A binder for the small ribosomal subunit protein uS17 of Gammaproteobacteria faces a mixed surface. The site is built largely of β-strands, where charged and polar side chains lie among aliphatic ones, so burying the nonpolar groups risks stranding the polar ones without partners. Here a 63-residue minibinder is varied against that site. All structures and changes in binding are predicted, and none is measured.

Target sequence: MKDTRTLQGQVVSDKMDKSLVVLIKRRKKHPIGKYITLHSKIHVHDEKNEAKSGDIVLIGESRPFSKTKSWSLLKVIEKNIVQE

Starting binder: GPEEEISEEEAEEMKLDVMRNLFRNRVAAAAIRFYERNLRGDPAGERAFAEALREMAEYLRRQ

The predicted pose of the binder on its target:
Amino acid sequence: MKDTRTLQGQVVSDKMDKSLVVLIKRRKKHPIGKYITLHSKIHVHDEKNEAKSGDIVLIGESRPFSKTKSWSLLKVIEKNIVQE
Amino acid sequence: GPEEEISEEEAEEMKLDVMRNLFRNRVAAAAIRFYERNLRGDPAGERAFAEALREMAEYLRRQ
Repeated sequence: MKDTRTLQGQVVSDKMDKSLVVLIKRRKKHPIGKYITLHSKIHVHDEKNEAKSGDIVLIGESRPFSKTKSWSLLKVIEKNIVQE
Repeated sequence: GPEEEISEEEAEEMKLDVMRNLFRNRVAAAAIRFYERNLRGDPAGERAFAEALREMAEYLRRQ
């Protein structure tokens, strides 16, 4: 997808309706020339409530859903929950 | 935007919390499936299962 960035991360919260918090890890180049690891959490739109805490997911930049939300769930890569 | 940088320590705590909850949920679900397959309808087995579950719950609360 040339116009859409994607990230992979683990869902760490699914408490809000149609919203996820996803933990991601990035590498960033430090001014002195080495790479460092940054951790971030991203609020992600999950229209169908497909993902749950513990799942590994792929997320993508979406069209502006709201003024603060620019990521949405693309798919669940690995479900990490016990069946109900 | 909606991305919020967090410390390595905070990230590790979030991951650990997810793992604790997943472990607790998986153990409970497996125990229930085991009960339904093997112990349901057997009075002695049902009592032993209930006692074991109670003990595990108490152990987890103290941790």

The starting design has no reliably modelled pose. Substitutions are always in the binder, and target residues are marked as such.

## Variant 1

With glutamine in place of both Glu4 and Lys15, the variant is predicted to bind more strongly than the starting design. A defined pose emerges: Gln4, in the N-terminal loop, packs against target Lys41 and pairs with its backbone, while Gln15, in helix 1, rests on target Leu23. Neutral side chains may be easier to bury here, though their contributions cannot be separated. This becomes the current lead.

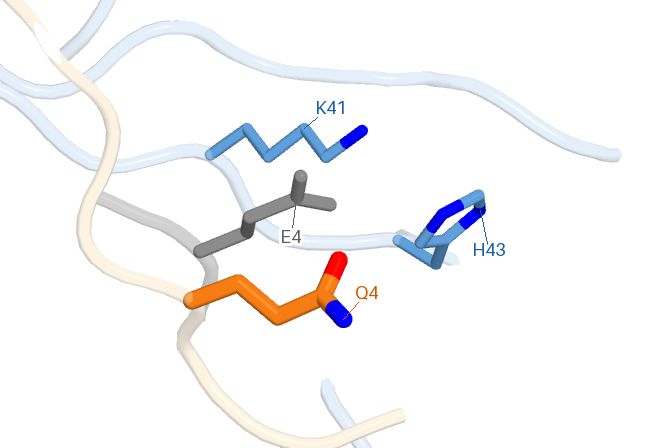
Glutamine in place of Glu4 near target Lys41 and His43, with the old side chain gray, the new one orange and target residues blue. Only one of the repeated predictions is pictured each time, with dashes for its possible hydrogen bonds; the discussion ignores those that don't recur across predictions.

## Variant 2

The model suggests that asparagine in place of Ile6 and leucine in place of Ala11 leave affinity far lower, with no dependable pose. In the lead, Ile6 pairs with the backbone of target His39 and packs along target His39, Ser40 and Lys41; Ala11 meets target Leu23 and His39. Asparagine probably weakens this nonpolar packing.

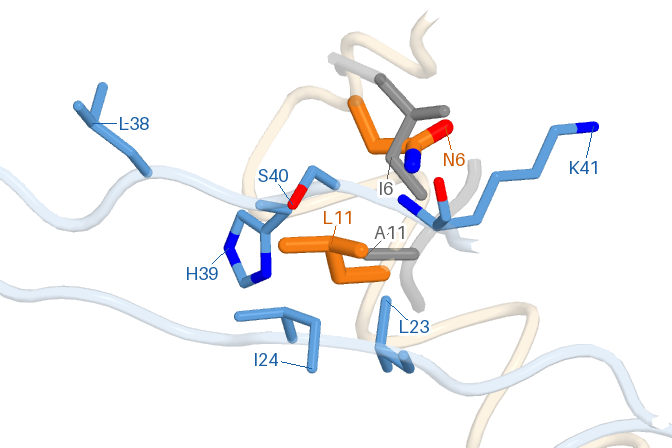
Asparagine in place of Ile6 and leucine in place of Ala11, overlaid on the earlier pose near target Leu23, His39 and Lys41.

## Variant 3

For tyrosine in place of Ile6, leucine in place of Ala11 and asparagine in place of Gln15, the prediction is much weaker binding. The pose becomes uncertain. The larger side chains may crowd target His39, while asparagine has less reach toward target Leu23.

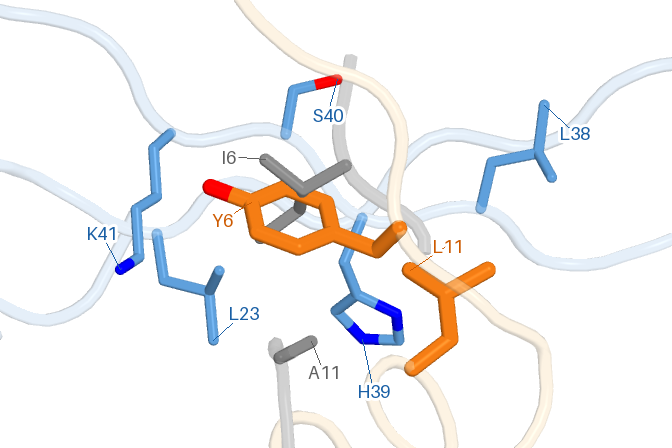
Tyrosine in place of Ile6 and leucine in place of Ala11, near target Leu23, His39 and Lys41.

## Variant 4

With asparagine in place of Ile6, tryptophan in place of Gln15 and threonine in place of Val18, the binder is expected to show a large loss in affinity. No reliable pose remains. Val18 packs on target Val12 in the lead, so two aliphatic contact residues turn polar while a bulky ring replaces the partner of target Leu23.

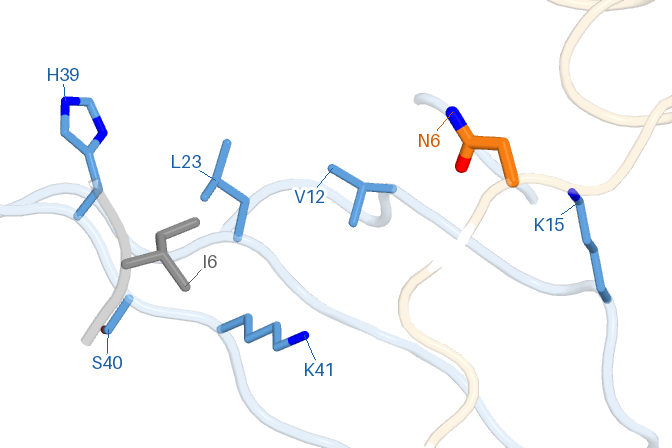
Asparagine in place of Ile6, overlaid on the earlier pose near target His39, Ser40 and Lys41.

## Variant 5

With methionine in place of Glu3, proline in place of Gln15 and aspartate in place of Arg26, predicted affinity falls steeply. The pose is unresolved. The substitutions remove Glu3's salt bridge to target Arg26 and the binder arginine that lies against target Asn80. Proline may also disrupt helix 1.

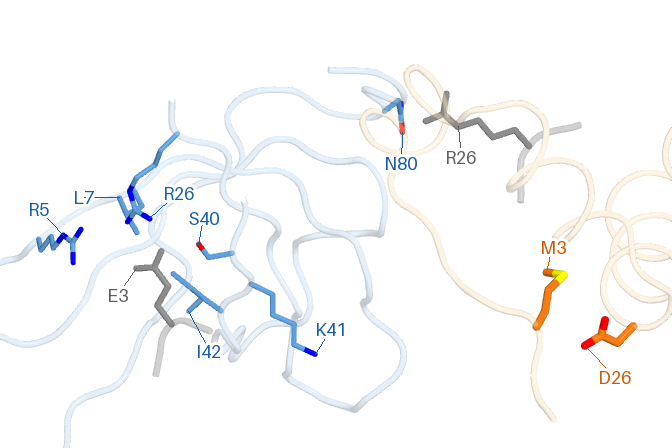
Methionine in place of Glu3 and aspartate in place of Arg26, overlaid on the earlier pose near target Arg26, Ser40 and Asn80.

## Variant 6

The variant with asparagine in place of Ala11, glutamate in place of Gln15 and leucine in place of Met19 is predicted to bind far less strongly than the current lead. It cannot be placed reliably. Met19 has no persistent contact, so added polarity and charge beside target Leu23 are the likelier causes.

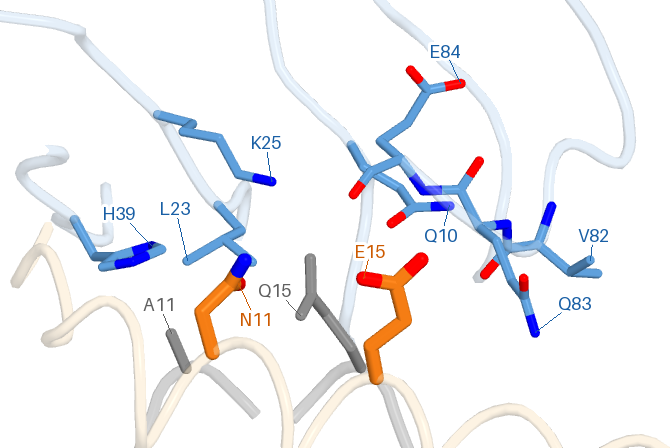
Asparagine in place of Ala11 and glutamate in place of Gln15, overlaid on the earlier pose near target Leu23, Lys25 and His39.

## Variant 7

The model suggests that valine in place of Ile6, glutamate in place of Asp42 and arginine in place of Glu51 leave affinity higher. Val6 preserves the isoleucine's contacts, and Arg51, in helix 3, stays off the target. Asp42 had no lasting partner, but the longer Glu42 forms a salt bridge with target Lys25 and a hydrogen bond with target His39, a plausible source of the gain.

The pose shifts: Gln15 hydrogen-bonds to target Lys25, Phe34 packs on target Gly54 and Asn80, and Ala11 leaves target Leu23. All three substitutions pass into the current lead.

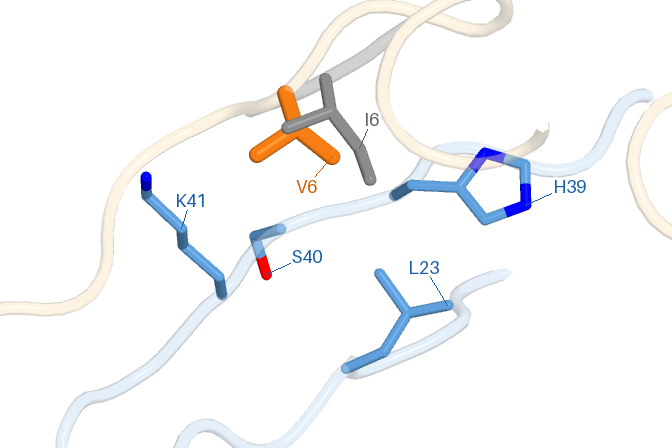
Valine in place of Ile6, near target Leu23, His39, Ser40 and Lys41.

## Variant 8

For phenylalanine in place of Ala11, alanine in place of Val18 and aspartate in place of Glu42, the computed result is far weaker binding, without a credible pose. An earlier lead tolerates Asp42, so crowding at target His39 or reduced packing on target Val12 probably contributes.

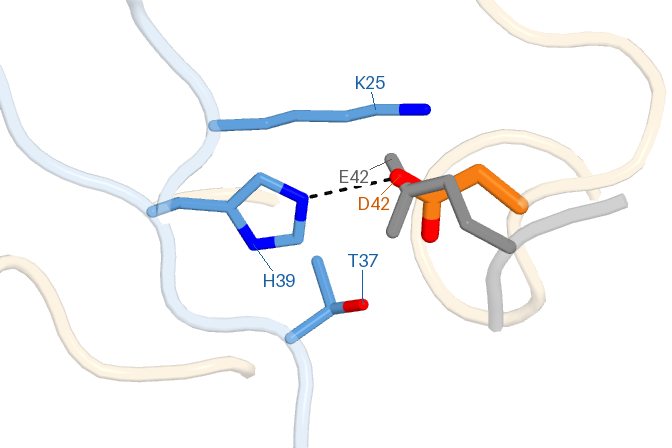
Aspartate in place of Glu42, near target Lys25, Thr37 and His39.

## Variant 9

With tyrosine in place of Gly1, histidine in place of Val6 and asparagine in place of Arg33, a large loss in affinity is expected. The pose is lost. In the lead, Gly1 and Arg33 hydrogen-bond to the backbones of target Thr68 and Asn80, respectively. Histidine may fit poorly where valine lies along the target strand, but its effect is not isolated.

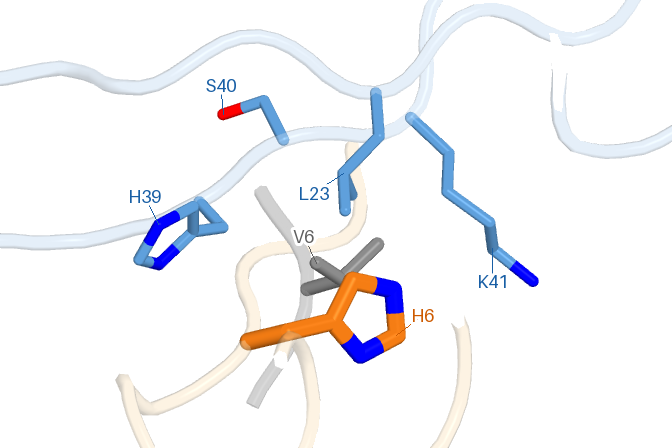
Histidine in place of Val6, near target His39, Ser40 and Lys41.

## Variant 10

With aspartate in place of Gly1, asparagine in place of Pro2 and methionine in place of Glu3, modelled affinity falls. Met3 still packs on target Ser40 and Ile42, but lacks the salt bridge to target Arg26 and the hydrogen bond to target Ser40. Asp1 loses target Thr68, Val6 loses target Ser40, and Gln15 loses target Lys25. Asn2's new hydrogen bond to target Ser70 apparently cannot compensate.

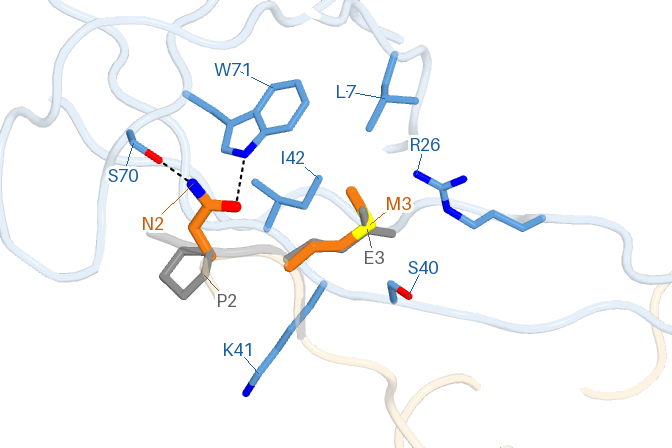
Methionine in place of Glu3 and asparagine in place of Pro2, near target Arg26, Ile42 and Ser70.

## Variant 11

The variant with threonine in place of Glu3, alanine in place of Arg26 and lysine in place of Arg33 is predicted to bind much less strongly. Its pose is uncertain. Binder Arg26 has no stable contact in this lead, which points toward Glu3's salt bridge or Arg33's hydrogen bond.

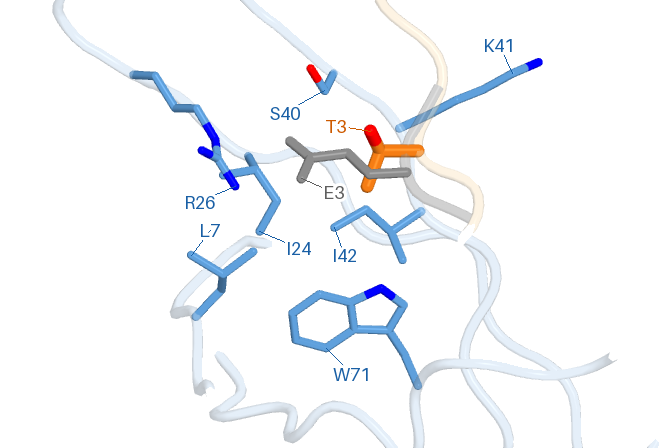
Threonine in place of Glu3, near target Arg26, Ser40 and Ile42.

## Variant 12

The model suggests that threonine in place of Arg26, serine in place of Ala30 and glutamine in place of Glu42 leave affinity far lower, with no settled pose. Ala30 only grazes target Asn80 and Val82. Glutamine retains glutamate's length but cannot form the salt bridge to target Lys25.

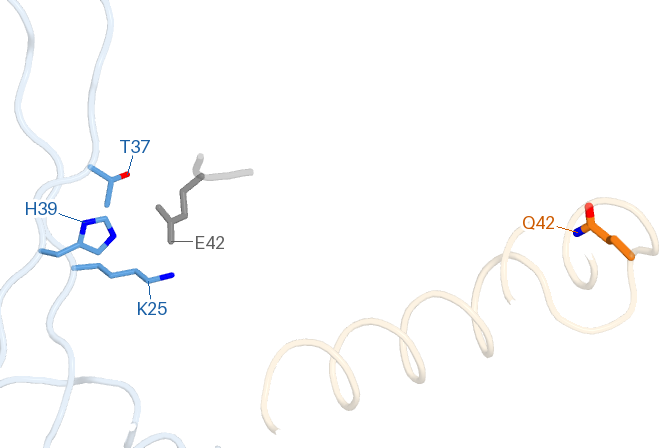
Glutamine in place of Glu42, overlaid on the earlier pose near target Lys25 and His39.

## Variant 13

For aspartate in place of Glu5 and glutamine in place of Glu42, the prediction is much weaker binding. The pose is again unresolved. Glu5 merely brushes target His39 and Ser40, so the missing charge at position 42 is a suspect, although aspartate could also disturb the N-terminal loop.

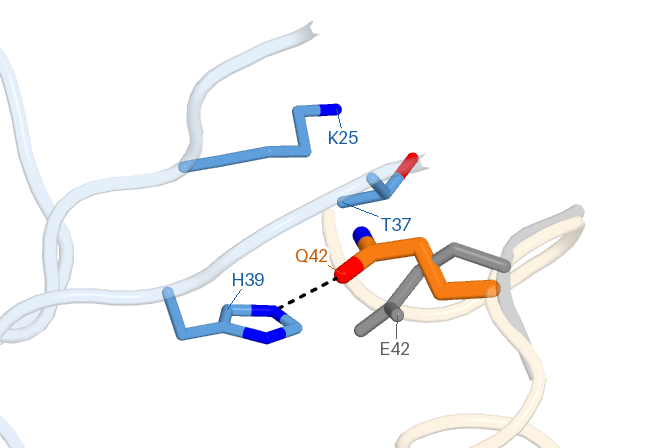
Glutamine in place of Glu42, near target Lys25, Thr37 and His39.

## Variant 14

With threonine in place of Glu3 and asparagine in place of Val6, the binder is expected to lose much of its affinity. No dependable pose survives. Both positions lie along the target strand around Ser40, and the pair likely sacrifices charge pairing and aliphatic packing together.

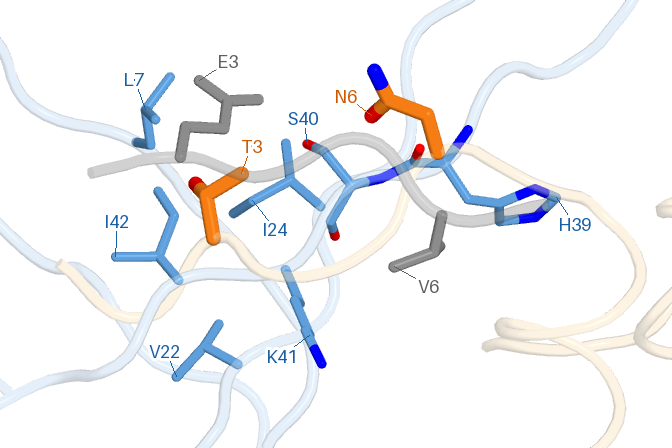
Threonine in place of Glu3 and asparagine in place of Val6, overlaid on the earlier pose near target His39, Ser40 and Ile42.

## Variant 15

With proline in place of Ala30 and glutamate in place of Phe34, predicted affinity falls. Both helix 2 positions disengage, ending the ring's packing on target Gly54 and Asn80. The pose shifts, Arg37 loses its salt bridge to target Glu78, and Gln15 and Asn38 lose hydrogen bonds to target Lys25. Either helix distortion or removal of the ring could be responsible.

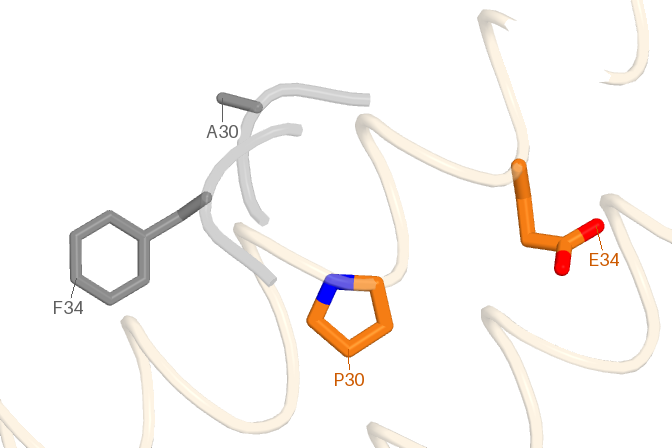
Glutamate in place of Phe34 and proline in place of Ala30, with the old binder overlaid on the new pose and no target residue near enough to draw.

## Variant 16

The variant with isoleucine in place of Ala11 and lysine in place of Arg33 is predicted to bind less strongly. Ile11 still packs on target His39, while Lys33 trades the hydrogen bond to target Asn80 for packing on target Ile81. Asp17 gains a salt bridge to target Lys15, but Gln15 leaves target Leu23 and Lys25, and Asn38 loses target Lys25. Bulk at position 11 may displace these contacts.

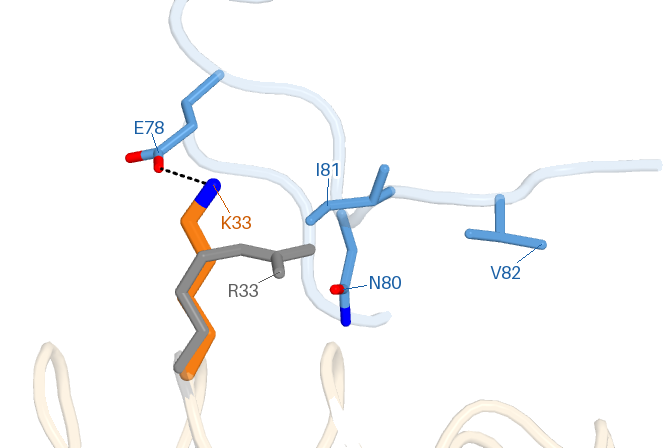
Lysine in place of Arg33, near target Glu78, Asn80 and Ile81.

## Variant 17

The model suggests that phenylalanine in place of Arg26 and isoleucine in place of Glu42 leave affinity lower. Phe26 only skims target Val82, and Ile42 abandons target Lys25 and His39. In a shifted pose, Ala11 meets target Leu23 and Leu22 meets target Val82, but Phe34's packing and Gln15's hydrogen bond disappear. Since a pose persists, the charge at position 42 seems helpful rather than indispensable.

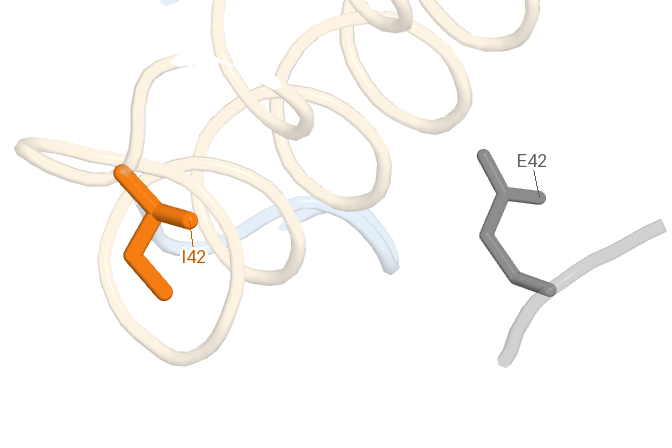
Isoleucine in place of Glu42, with the old binder overlaid on the new pose and no target residue near enough to draw.

## Variant 18

For alanine in place of Glu9 and glycine in place of Val27, the prediction is far stronger binding. The contacts do not explain this: position 9 stays off the target, position 27 gives up a marginal contact with target Val82, and Phe34 loses target Asn80. Alanine may stabilize helix 1, and glycine may ease the turn that follows it. Both are retained.

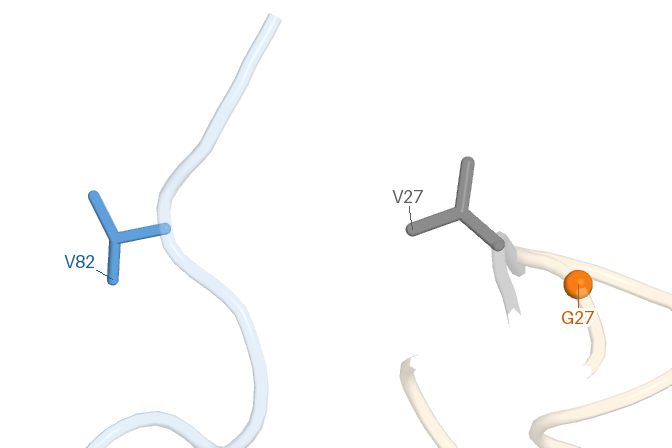
Glycine in place of Val27, near target Val82.

## What the target favors

Variant 18 is the best design overall, with a confidently modelled interface and far stronger predicted binding than the start. It carries Gln4, Val6, Ala9, Gln15, Gly27, Glu42 and Arg51.

Final binder: GPEQEVSEAEAEEMQLDVMRNLFRNRGAAAAIRFYERNLRGEPAGERAFARALREMAEYLRRQ

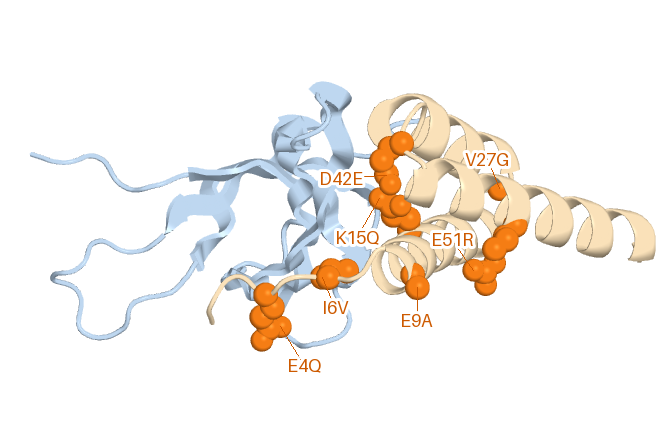
The final complex, with the target pale blue, the binder pale orange and side chains that differ from the start as orange spheres.

The predictions favor an N-terminal loop that pairs with the target strand, through the backbones of Gln4 and Val6 at target Lys41 and His39, with a branched aliphatic side chain at position 6. Helix 1 presents a small Ala11 to target His39, a neutral Gln15 to target Leu23, and nonpolar Met14 and Val18 to target Val12. In helix 2, Phe34 covers target Gly54, and Asn38 engages target Lys25 and Ile56.

Long, complementary charged side chains complete the modelled interface: Glu3 pairs with target Arg5 and Arg26, Glu10 with target Lys41, Glu42 with target Lys25, and Arg37 with target Glu78. Glycine in the turn at position 27, together with Ala9, is also favored.

The predictions disfavor polar or aromatic residues at position 6, anything larger than alanine at 11, removal of the acids at 3 and 42, and proline within the contacting helices. Because every variant combines substitutions, these preferences are inferred from patterns rather than isolated effects.